Reshaping an antibody against a BrnT family toxin

The binder covers a surface of strands, loops and a short stretch of helix on a BrnT family toxin from Alphaproteobacteria, where hydrophobic side chains lie among charged ones. Every structure and outcome here is computed, not measured.

Target: MTEQRFEWDDAKRQSALAKHGIDFLRAARVFRQPHRVLPALDGPEERWMAIGQLDGVIITVVFTRRGDAIRIITARRARRNERQDQRPLHDG

Starting antibody Fv: VH: QVQLQQSGAELVKPGASVKLSCKASGYTYAVDKMNWVRQRPEQGLEWIGWIWLWGDYTQYNEKFKGKATLTTDTSSSTAYMQLSRLTSEDSAVYFCARGILGTAFEYWGQGTLVTVSA VL: DIVMTQSPATLSVTPGDRVSLSCRASQSIKQNLHWYQQKSHESPRLLIKYARLLQSGIPSRFSGSGSGSDFTLSINSVEPEDVGVYYCQNGDLLPVTFGAGTKLELK

The predicted pose of the binder on its target:
């Protein structure tokens, strides 16, 4: 059994932590908790959003697939329309 | 590359239970869920439910609550579906399928035929 | 539950034909619509995800369009290997639901 590998640009990790208070290391936990996965409508074909709770706050993790890894592009608080969508795709 | 290997065909009597397995191999993503889908003879596809291979969360189609029970063994990357109180209406091919990114099922097992006959 | 309605039930074609398969959802599912092909005695195979995105390894003669509640799968030049049943799938709200399928066969 292998754990899911994550990757990111470290400068983006540090910037997101400073700007949004969300460390990519902690944001990765969204993928192992109840969450929704939606395509990024105006982004690259593989670009996705994972929307779920982290420590009582609904966050959005923008990611793509790179080989066997989930590449976290950014992590931030969910926008209003992202929080208001009550139609779960992967909700537990 | 992801592969899903399902257990072999089952021939059982009405009232019995069976436990089907689906073993995942290759890389898996954190959003990996194992879905189960039924296809009765000459009919379409019916979603039964899904289970996280890494977390203890399940979702069932209400039609199958009480009929199907989904479990996992994370140490072997295997998902299980137990079908209980079988009747002839449960005779079907049962597929496992993975919806790695959202609900698009990118990978499917080969199917397990369950035949319920007196 | 979201009902997925496919038409026609059966489509008889000649190789080289351009064909379109229809899928309608009972309510808006935005772009959360997926298409599968199932050949005789095989598992379903994902063709198109999120209405328009071609799955890796699928020939470019397949394309998808639509949003909201009306969706179309197109094959711009049918080949004999395309015989099978085509299913659309609601991927928006649980439970996951499928259409009854469109059977594509050769004349």
């Amino acid at each position: 059994m292998t754990e899911q590998r994550f990757e990111w640009d470290d400068a983006k990790r540090q910037s997101a932590l400073a700007k949004h208070g969300i460390d990519f290391l902690r944001a990765a936990r969204v993928f192992r908790q109840p969450h929704r996965v939606l395509p990024a409508l105006d982004g690259p074909e593989e670009r996705w959003m994972a929307i779920g709770q982290l420590d009582g706050v609904i966050i959005t993790v923008v990611f793509t697939r790179r080989g066997d890894a989930i590449r976290i592009i950014t992590a931030r608080r969910a926008r209003r329309n992202e929080r208001q969508d009550q139609r779960p795709l992967h909700d537990g | 590359q992801v592969q899903l290997q399902q257990s072999g065909a089952e021939l059982v009597k009405p009232g019995a239970s069976v436990k089907l397995s689906c073993k995942a191999s290759g890389y898996t993503y954190a959003v990996d869920k194992m879905n189960w889908v039924r296809q009765r003879p000459e009919q379409g596809l019916e979603w039964i439910g899904w289970i996280w291979l890494w977390g203890d969360y399940t979702q069932y189609n209400e039609k199958f609550k009480g009929k199907a029970t989904l479990t996992t063994d994370t140490s072997s990357s295997t998902a299980y579906m137990q079908l209980s109180r079988l009747t002839s209406e449960d005779s079907a091919v049962y597929f496992c399928a993975r919806g790695i990114l959202g609900t698009a099922f990118e990978y499917w097992g080969q199917g397990t035929l369950v035949t319920v006959s007196a | 539950d979201i009902v997925m309605t496919q038409s026609p039930a059966t489509l008889s074609v000649t190789p080289g034909d351009r064909v379109s398969l229809s899928c309608r959802a009972s309510q808006s599912i935005k772009q959360n619509l997926h298409w599968y092909q199932q050949k005789s005695h095989e598992s379903p195979r994902l063709l198109i995800k999120y209405a328009r995105l071609l799955q890796s390894g699928i020939p470019s003669r397949f394309s998808g369009s639509g949003s909201g509640s009306d969706f179309t799968l197109s094959i711009n030049s049918v080949e004999p290997e395309d015989v099978g049943v085509y299913y659309c799938q609601n991927g928006d709200l649980l439970p996951v639901t499928f259409g009854a399928g469109t059977k594509l066969e050769l004349k």

Numbering runs sequentially along each chain. Each variant is compared with the parent, the best design so far, and its replacements carry forward only if it becomes the new parent.

Q: Heavy-chain A30 touches target Q4, and V31 touches target F31, H35 and V37. What happens to predicted binding with A30L/V31F?

A: It increases, giving a new parent. The leucine keeps a backbone hydrogen bond to target Q4 and adds F6, F31 and R32. The phenylalanine leaves target H35 but reaches F63, R65 and I70. Together they probably fill a largely hydrophobic patch better.

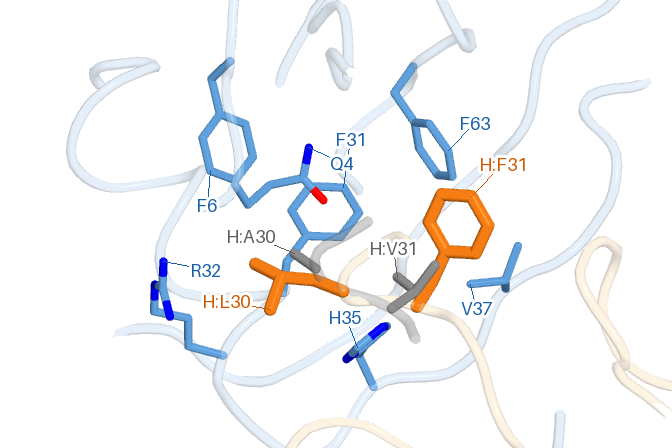
Heavy-chain A30L/V31F near target F6, F31 and F63, with old side chains gray, new ones orange and target residues blue. Only one of the repeated predictions is pictured each time, with dashes for its possible hydrogen bonds; a bond that most other predictions lack is treated as absent in the text.

Q: Heavy-chain Y27 and T28 rest on target D68 and M1, and light-chain L93 grazes target R87. Would you expect heavy-chain Y27R/T28Y with light-chain L93Y to loosen the hold?

A: Yes, the predicted hold loosens greatly. No reliable pose emerges, so contacts cannot identify the cause.

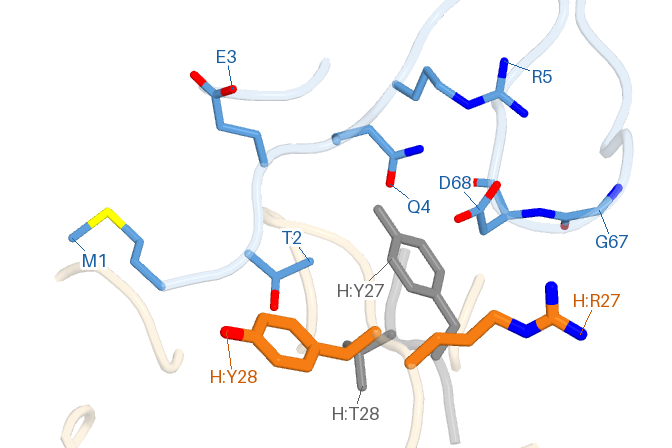
Heavy-chain Y27R/T28Y near target M1 and D68.

Q: Heavy-chain Y29 lies against target R65 and D68 and hydrogen-bonds to the G67 backbone, while heavy-chain G102 brushes target V37. Would Y29Q/G102D make a better binder?

A: No, a far worse one is predicted, with no dependable placement. Losing the ring's packing or putting a charge beside valine could each be costly.

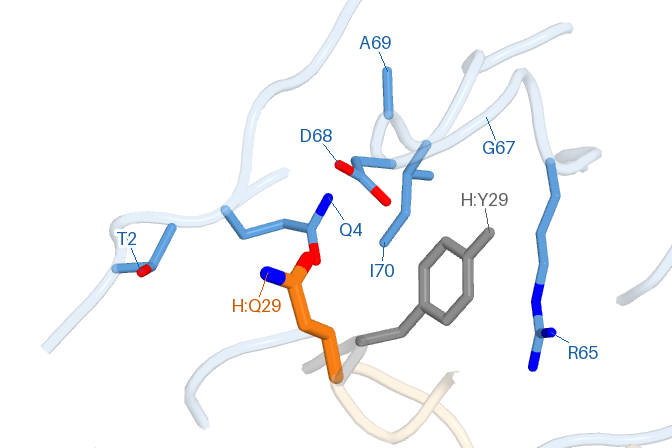
Heavy-chain Y29Q near target R65, G67 and D68.

Q: Heavy-chain L101 touches target W48, light-chain Y50 touches target P39 and W48, and light-chain P95 has no steady contact. Which way does predicted affinity move with heavy-chain L101W and light-chain Y50F/P95A?

A: Sharply downward, leaving the pose uncertain. Tryptophan may crowd target W48, though the lost hydroxyl or proline could also matter.

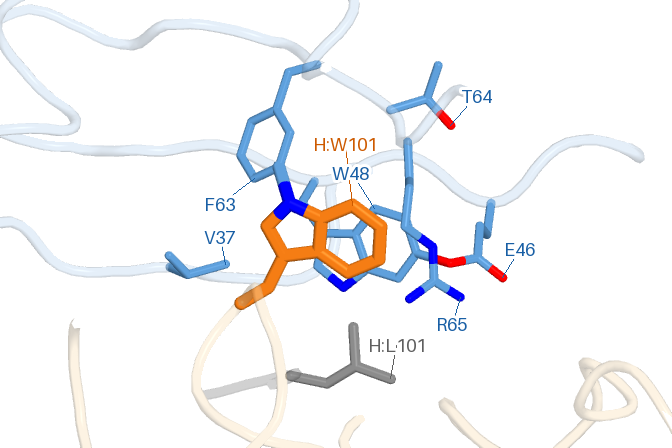
Heavy-chain L101W near target V37, W48 and F63.

Q: Heavy-chain Y57 contacts target P34 and H90, and heavy-chain L101 still meets target W48. How does modelled binding respond to Y57F/L101S?

A: It increases, and this becomes the parent. The phenylalanine has no steady contact and the serine only skims target V37, but heavy-chain I100 now packs against target W48 and F63. A smaller neighbor may let that isoleucine settle in, although neither replacement is tested alone.

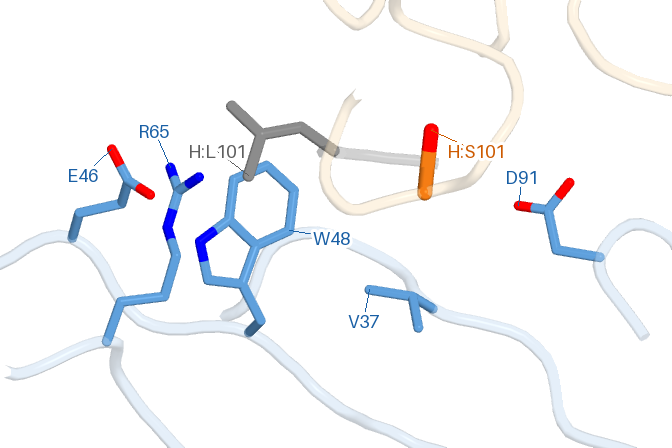
Heavy-chain L101S near target V37 and W48.

Q: Heavy-chain L30 contacts target Q4, F6, F31 and R32. Light-chain K49 and D92 form salt bridges with target E46 and R36, respectively. Should heavy-chain L30I with light-chain K49R/D92T loosen the hold?

A: Yes, the computed hold is far weaker. Arginine preserves the bridge to target E46, but threonine loses the one to R36, isoleucine misses F6, and heavy-chain contacts with target M1 vanish. The lost charge pair and the altered hydrophobic fit are both plausible causes.

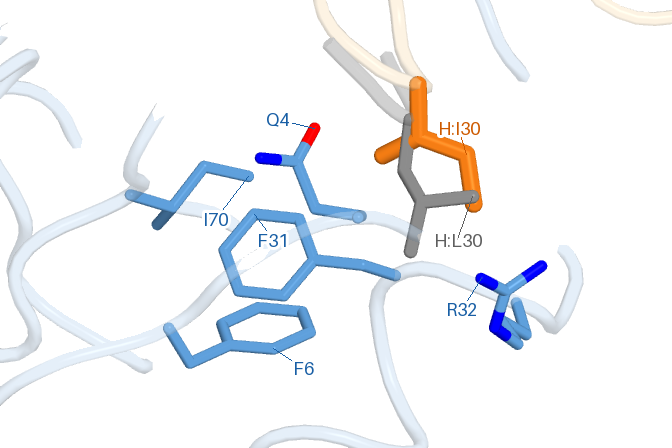
Heavy-chain L30I near target Q4, F6 and F31.

Q: Heavy-chain F31 sits against target F31, F63, R65 and I70. Would F31R give a better binder?

A: No, the prediction is far worse and offers no trustworthy pose. This lone replacement probably fails by forcing a positive charge among hydrophobic side chains and next to target R65.

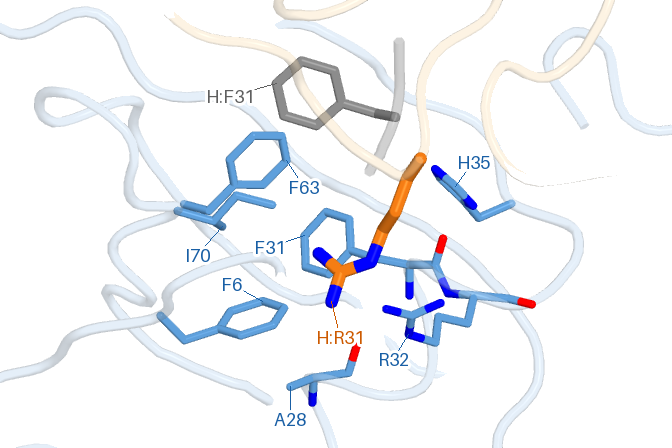
Heavy-chain F31R, laid onto the parent's pose, near target F31, F63 and I70.

Q: Heavy-chain Y29 holds target R65, G67 and D68, while light-chain L94 has no regular partner. Where does predicted affinity go with heavy-chain Y29R and light-chain L94R?

A: Steeply downward, without a settled pose. Both variants that remove this tyrosine fare badly, suggesting its ring matters, but each carries another replacement.

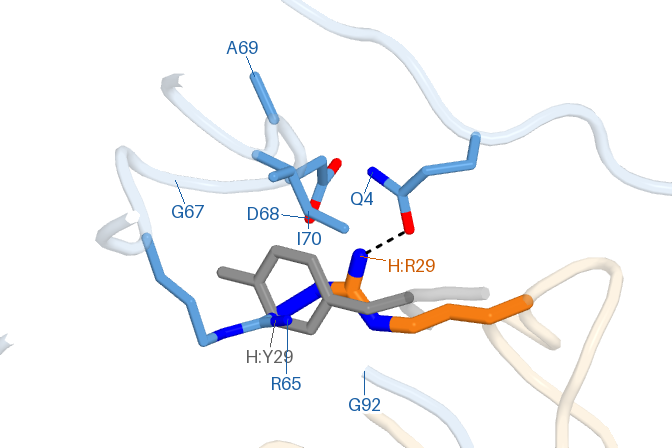
Heavy-chain Y29R near target R65, G67 and D68.

Q: Heavy-chain T28 touches target M1, heavy-chain T58 makes no lasting contact, and light-chain D92 pairs with target R36. What do heavy-chain T28I/T58I and light-chain D92E do to predicted binding?

A: It increases, and all three carry forward. Heavy-chain I28 keeps target M1, I58 stays clear, and F57 picks up target Q33 and P34. Glutamate retains the bridge to target R36 despite nearing the like-charged D85. Its longer reach may help, as may isoleucine's hydrophobic match to methionine.

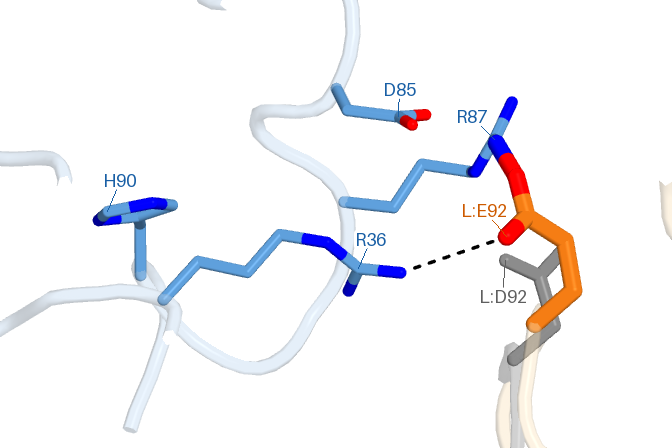
Light-chain D92E near target R36, D85 and R87.

Q: Heavy-chain Y27 touches target G67 and D68, and heavy-chain I100 touches target W48, F63 and R65. Light-chain Y50 rests on target P39 and W48. Would you expect heavy-chain Y27R/I100Q with light-chain Y50W to loosen the hold?

A: Yes, it loosens in the model. The arginine hydrogen-bonds to the target G67 backbone, and the tryptophan adds target L38. However, the glutamine gives up target W48 and F63, and heavy-chain E106 loses its salt bridge to target R65. Those losses probably outweigh the gains.

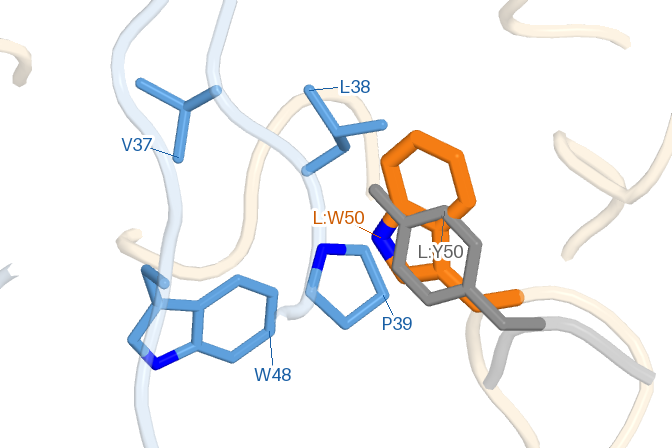
Light-chain Y50W near target L38, P39 and W48.

Q: Heavy-chain L53 only brushes target M1, while light-chain Y50 covers target P39 and W48. Does heavy-chain L53F with light-chain Y50D yield a better binder?

A: No, a much poorer one is predicted, and its placement is unreliable. Aspartate seems ill suited to a proline and tryptophan surface, though L53F may contribute.

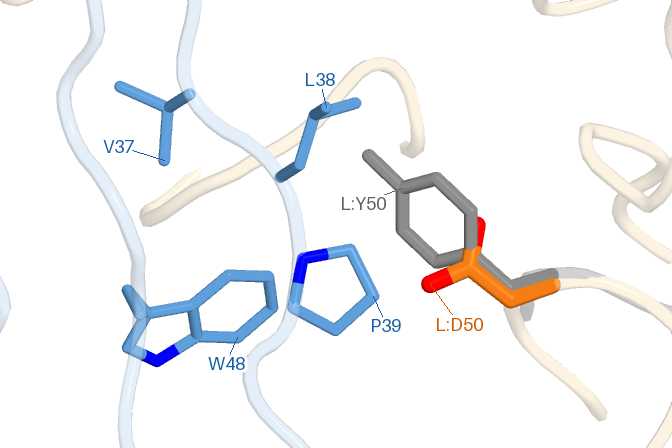
Light-chain Y50D, laid onto the parent's pose, near target P39 and W48.

Q: Heavy-chain A104 has no consistent contact with the target. In which direction does computed affinity move with A104L?

A: Upward, making this the parent. The leucine just reaches target W48. Light-chain Y50 gains target L38, and heavy-chain F57 trades target Q33 and P34 for H90. So light a direct contact explains little, and the benefit may come from repositioning nearby loops.

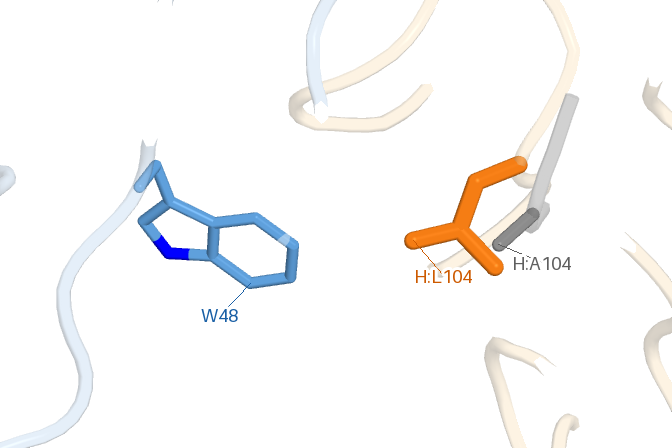
Heavy-chain A104L beside target W48.

Q: Heavy-chain K33 packs against and hydrogen-bonds to target H90. Light-chain K30 skims target Q84 and D85, and light-chain N32 skims target R36 and L38. What happens to predicted binding with heavy-chain K33Y and light-chain K30R/N32I?

A: It decreases greatly. The tyrosine loses the hydrogen bond, and heavy-chain Y29 and L30 shed some packing. The arginine pairs with target D85 but approaches R36, while the isoleucine's contacts remain faint. The weakened grip on target H90 is one likely cause.

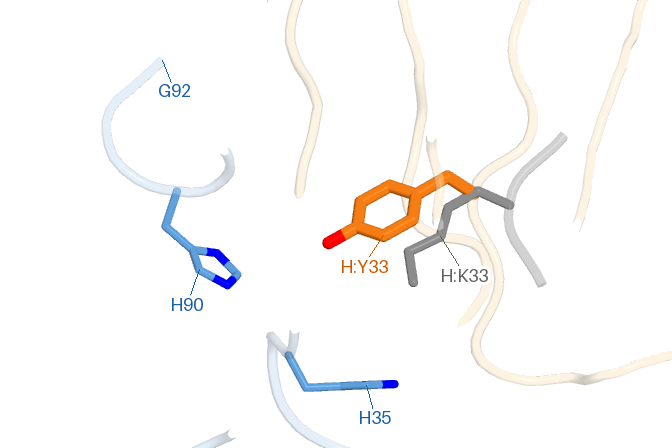
Heavy-chain K33Y near target H35 and H90.

Q: Heavy-chain W54 lies on target E3 and Q4, and light-chain L93 lies on target R87. Should heavy-chain W54D with light-chain L93R loosen the hold?

A: Yes, a looser hold is predicted. The aspartate forms a salt bridge with target R32, but the arginine leaves R87 and only grazes P88. Heavy-chain L30 also slips off target F31 and R32. The new charge pair apparently cannot repay the lost packing.

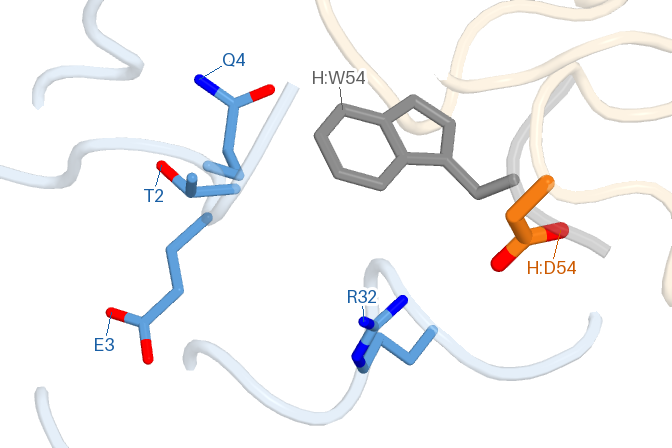
Heavy-chain W54D near target E3, Q4 and R32.

Q: Light-chain K30 lightly contacts target Q84 and D85. Would K30R alone give a better binder?

A: No, an equivalent one is predicted, so the parent stays. Arginine forms a salt bridge with target D85, perhaps too exposed to add much. This points to K33Y or N32I, or the combination, as the source of the earlier drop.

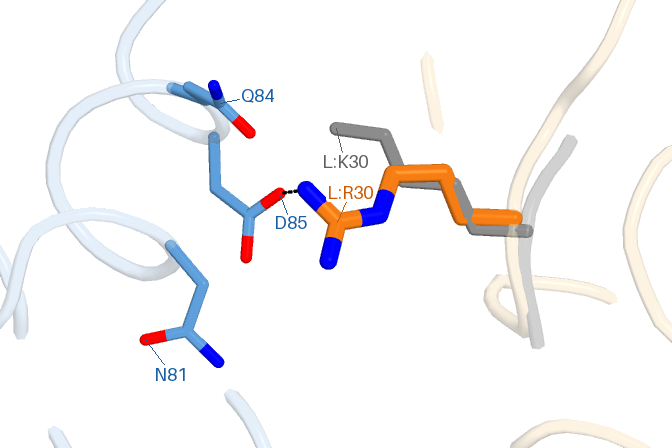
Light-chain K30R near target Q84 and D85.

The best design carries heavy-chain T28I/A30L/V31F/Y57F/T58I/L101S/A104L and light-chain D92E. It is predicted to bind far better than the start, with a confidently modelled interface.

Final design: VH: QVQLQQSGAELVKPGASVKLSCKASGYIYLFDKMNWVRQRPEQGLEWIGWIWLWGDFIQYNEKFKGKATLTTDTSSSTAYMQLSRLTSEDSAVYFCARGISGTLFEYWGQGTLVTVSA VL: DIVMTQSPATLSVTPGDRVSLSCRASQSIKQNLHWYQQKSHESPRLLIKYARLLQSGIPSRFSGSGSGSDFTLSINSVEPEDVGVYYCQNGELLPVTFGAGTKLELK

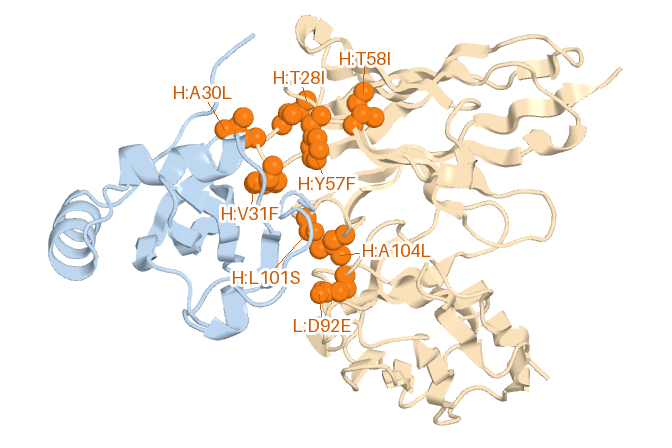
The final complex, with the target pale blue, the binder pale orange and side chains that differ from the start as orange spheres.

The predictions favor hydrophobic coverage of two neighboring target patches. Heavy-chain L30 and F31 suit the one formed by target F6, F31, F63 and I70. Heavy-chain I100 and light-chain Y50 cover the one around target V37, P39 and W48, with a small residue at heavy-chain 101 and leucine at 104 nearby.

Around these patches, the favored design keeps heavy-chain Y29 on the target's G67 loop, heavy-chain W54 on target E3 and Q4, heavy-chain K33 on target H90, and light-chain L93 on target R87. It also matches charges, pairing heavy-chain E106 with target R65, light-chain K49 with target E46, and an acid at light-chain 92 with target R36.

Above all, the predictions argue against arginine at heavy-chain 31. Less certainly, since those replacements come in groups, they disfavor polar or charged substitutes for the other packing residues, tryptophan at heavy-chain 101, and trading established packing for a new salt bridge.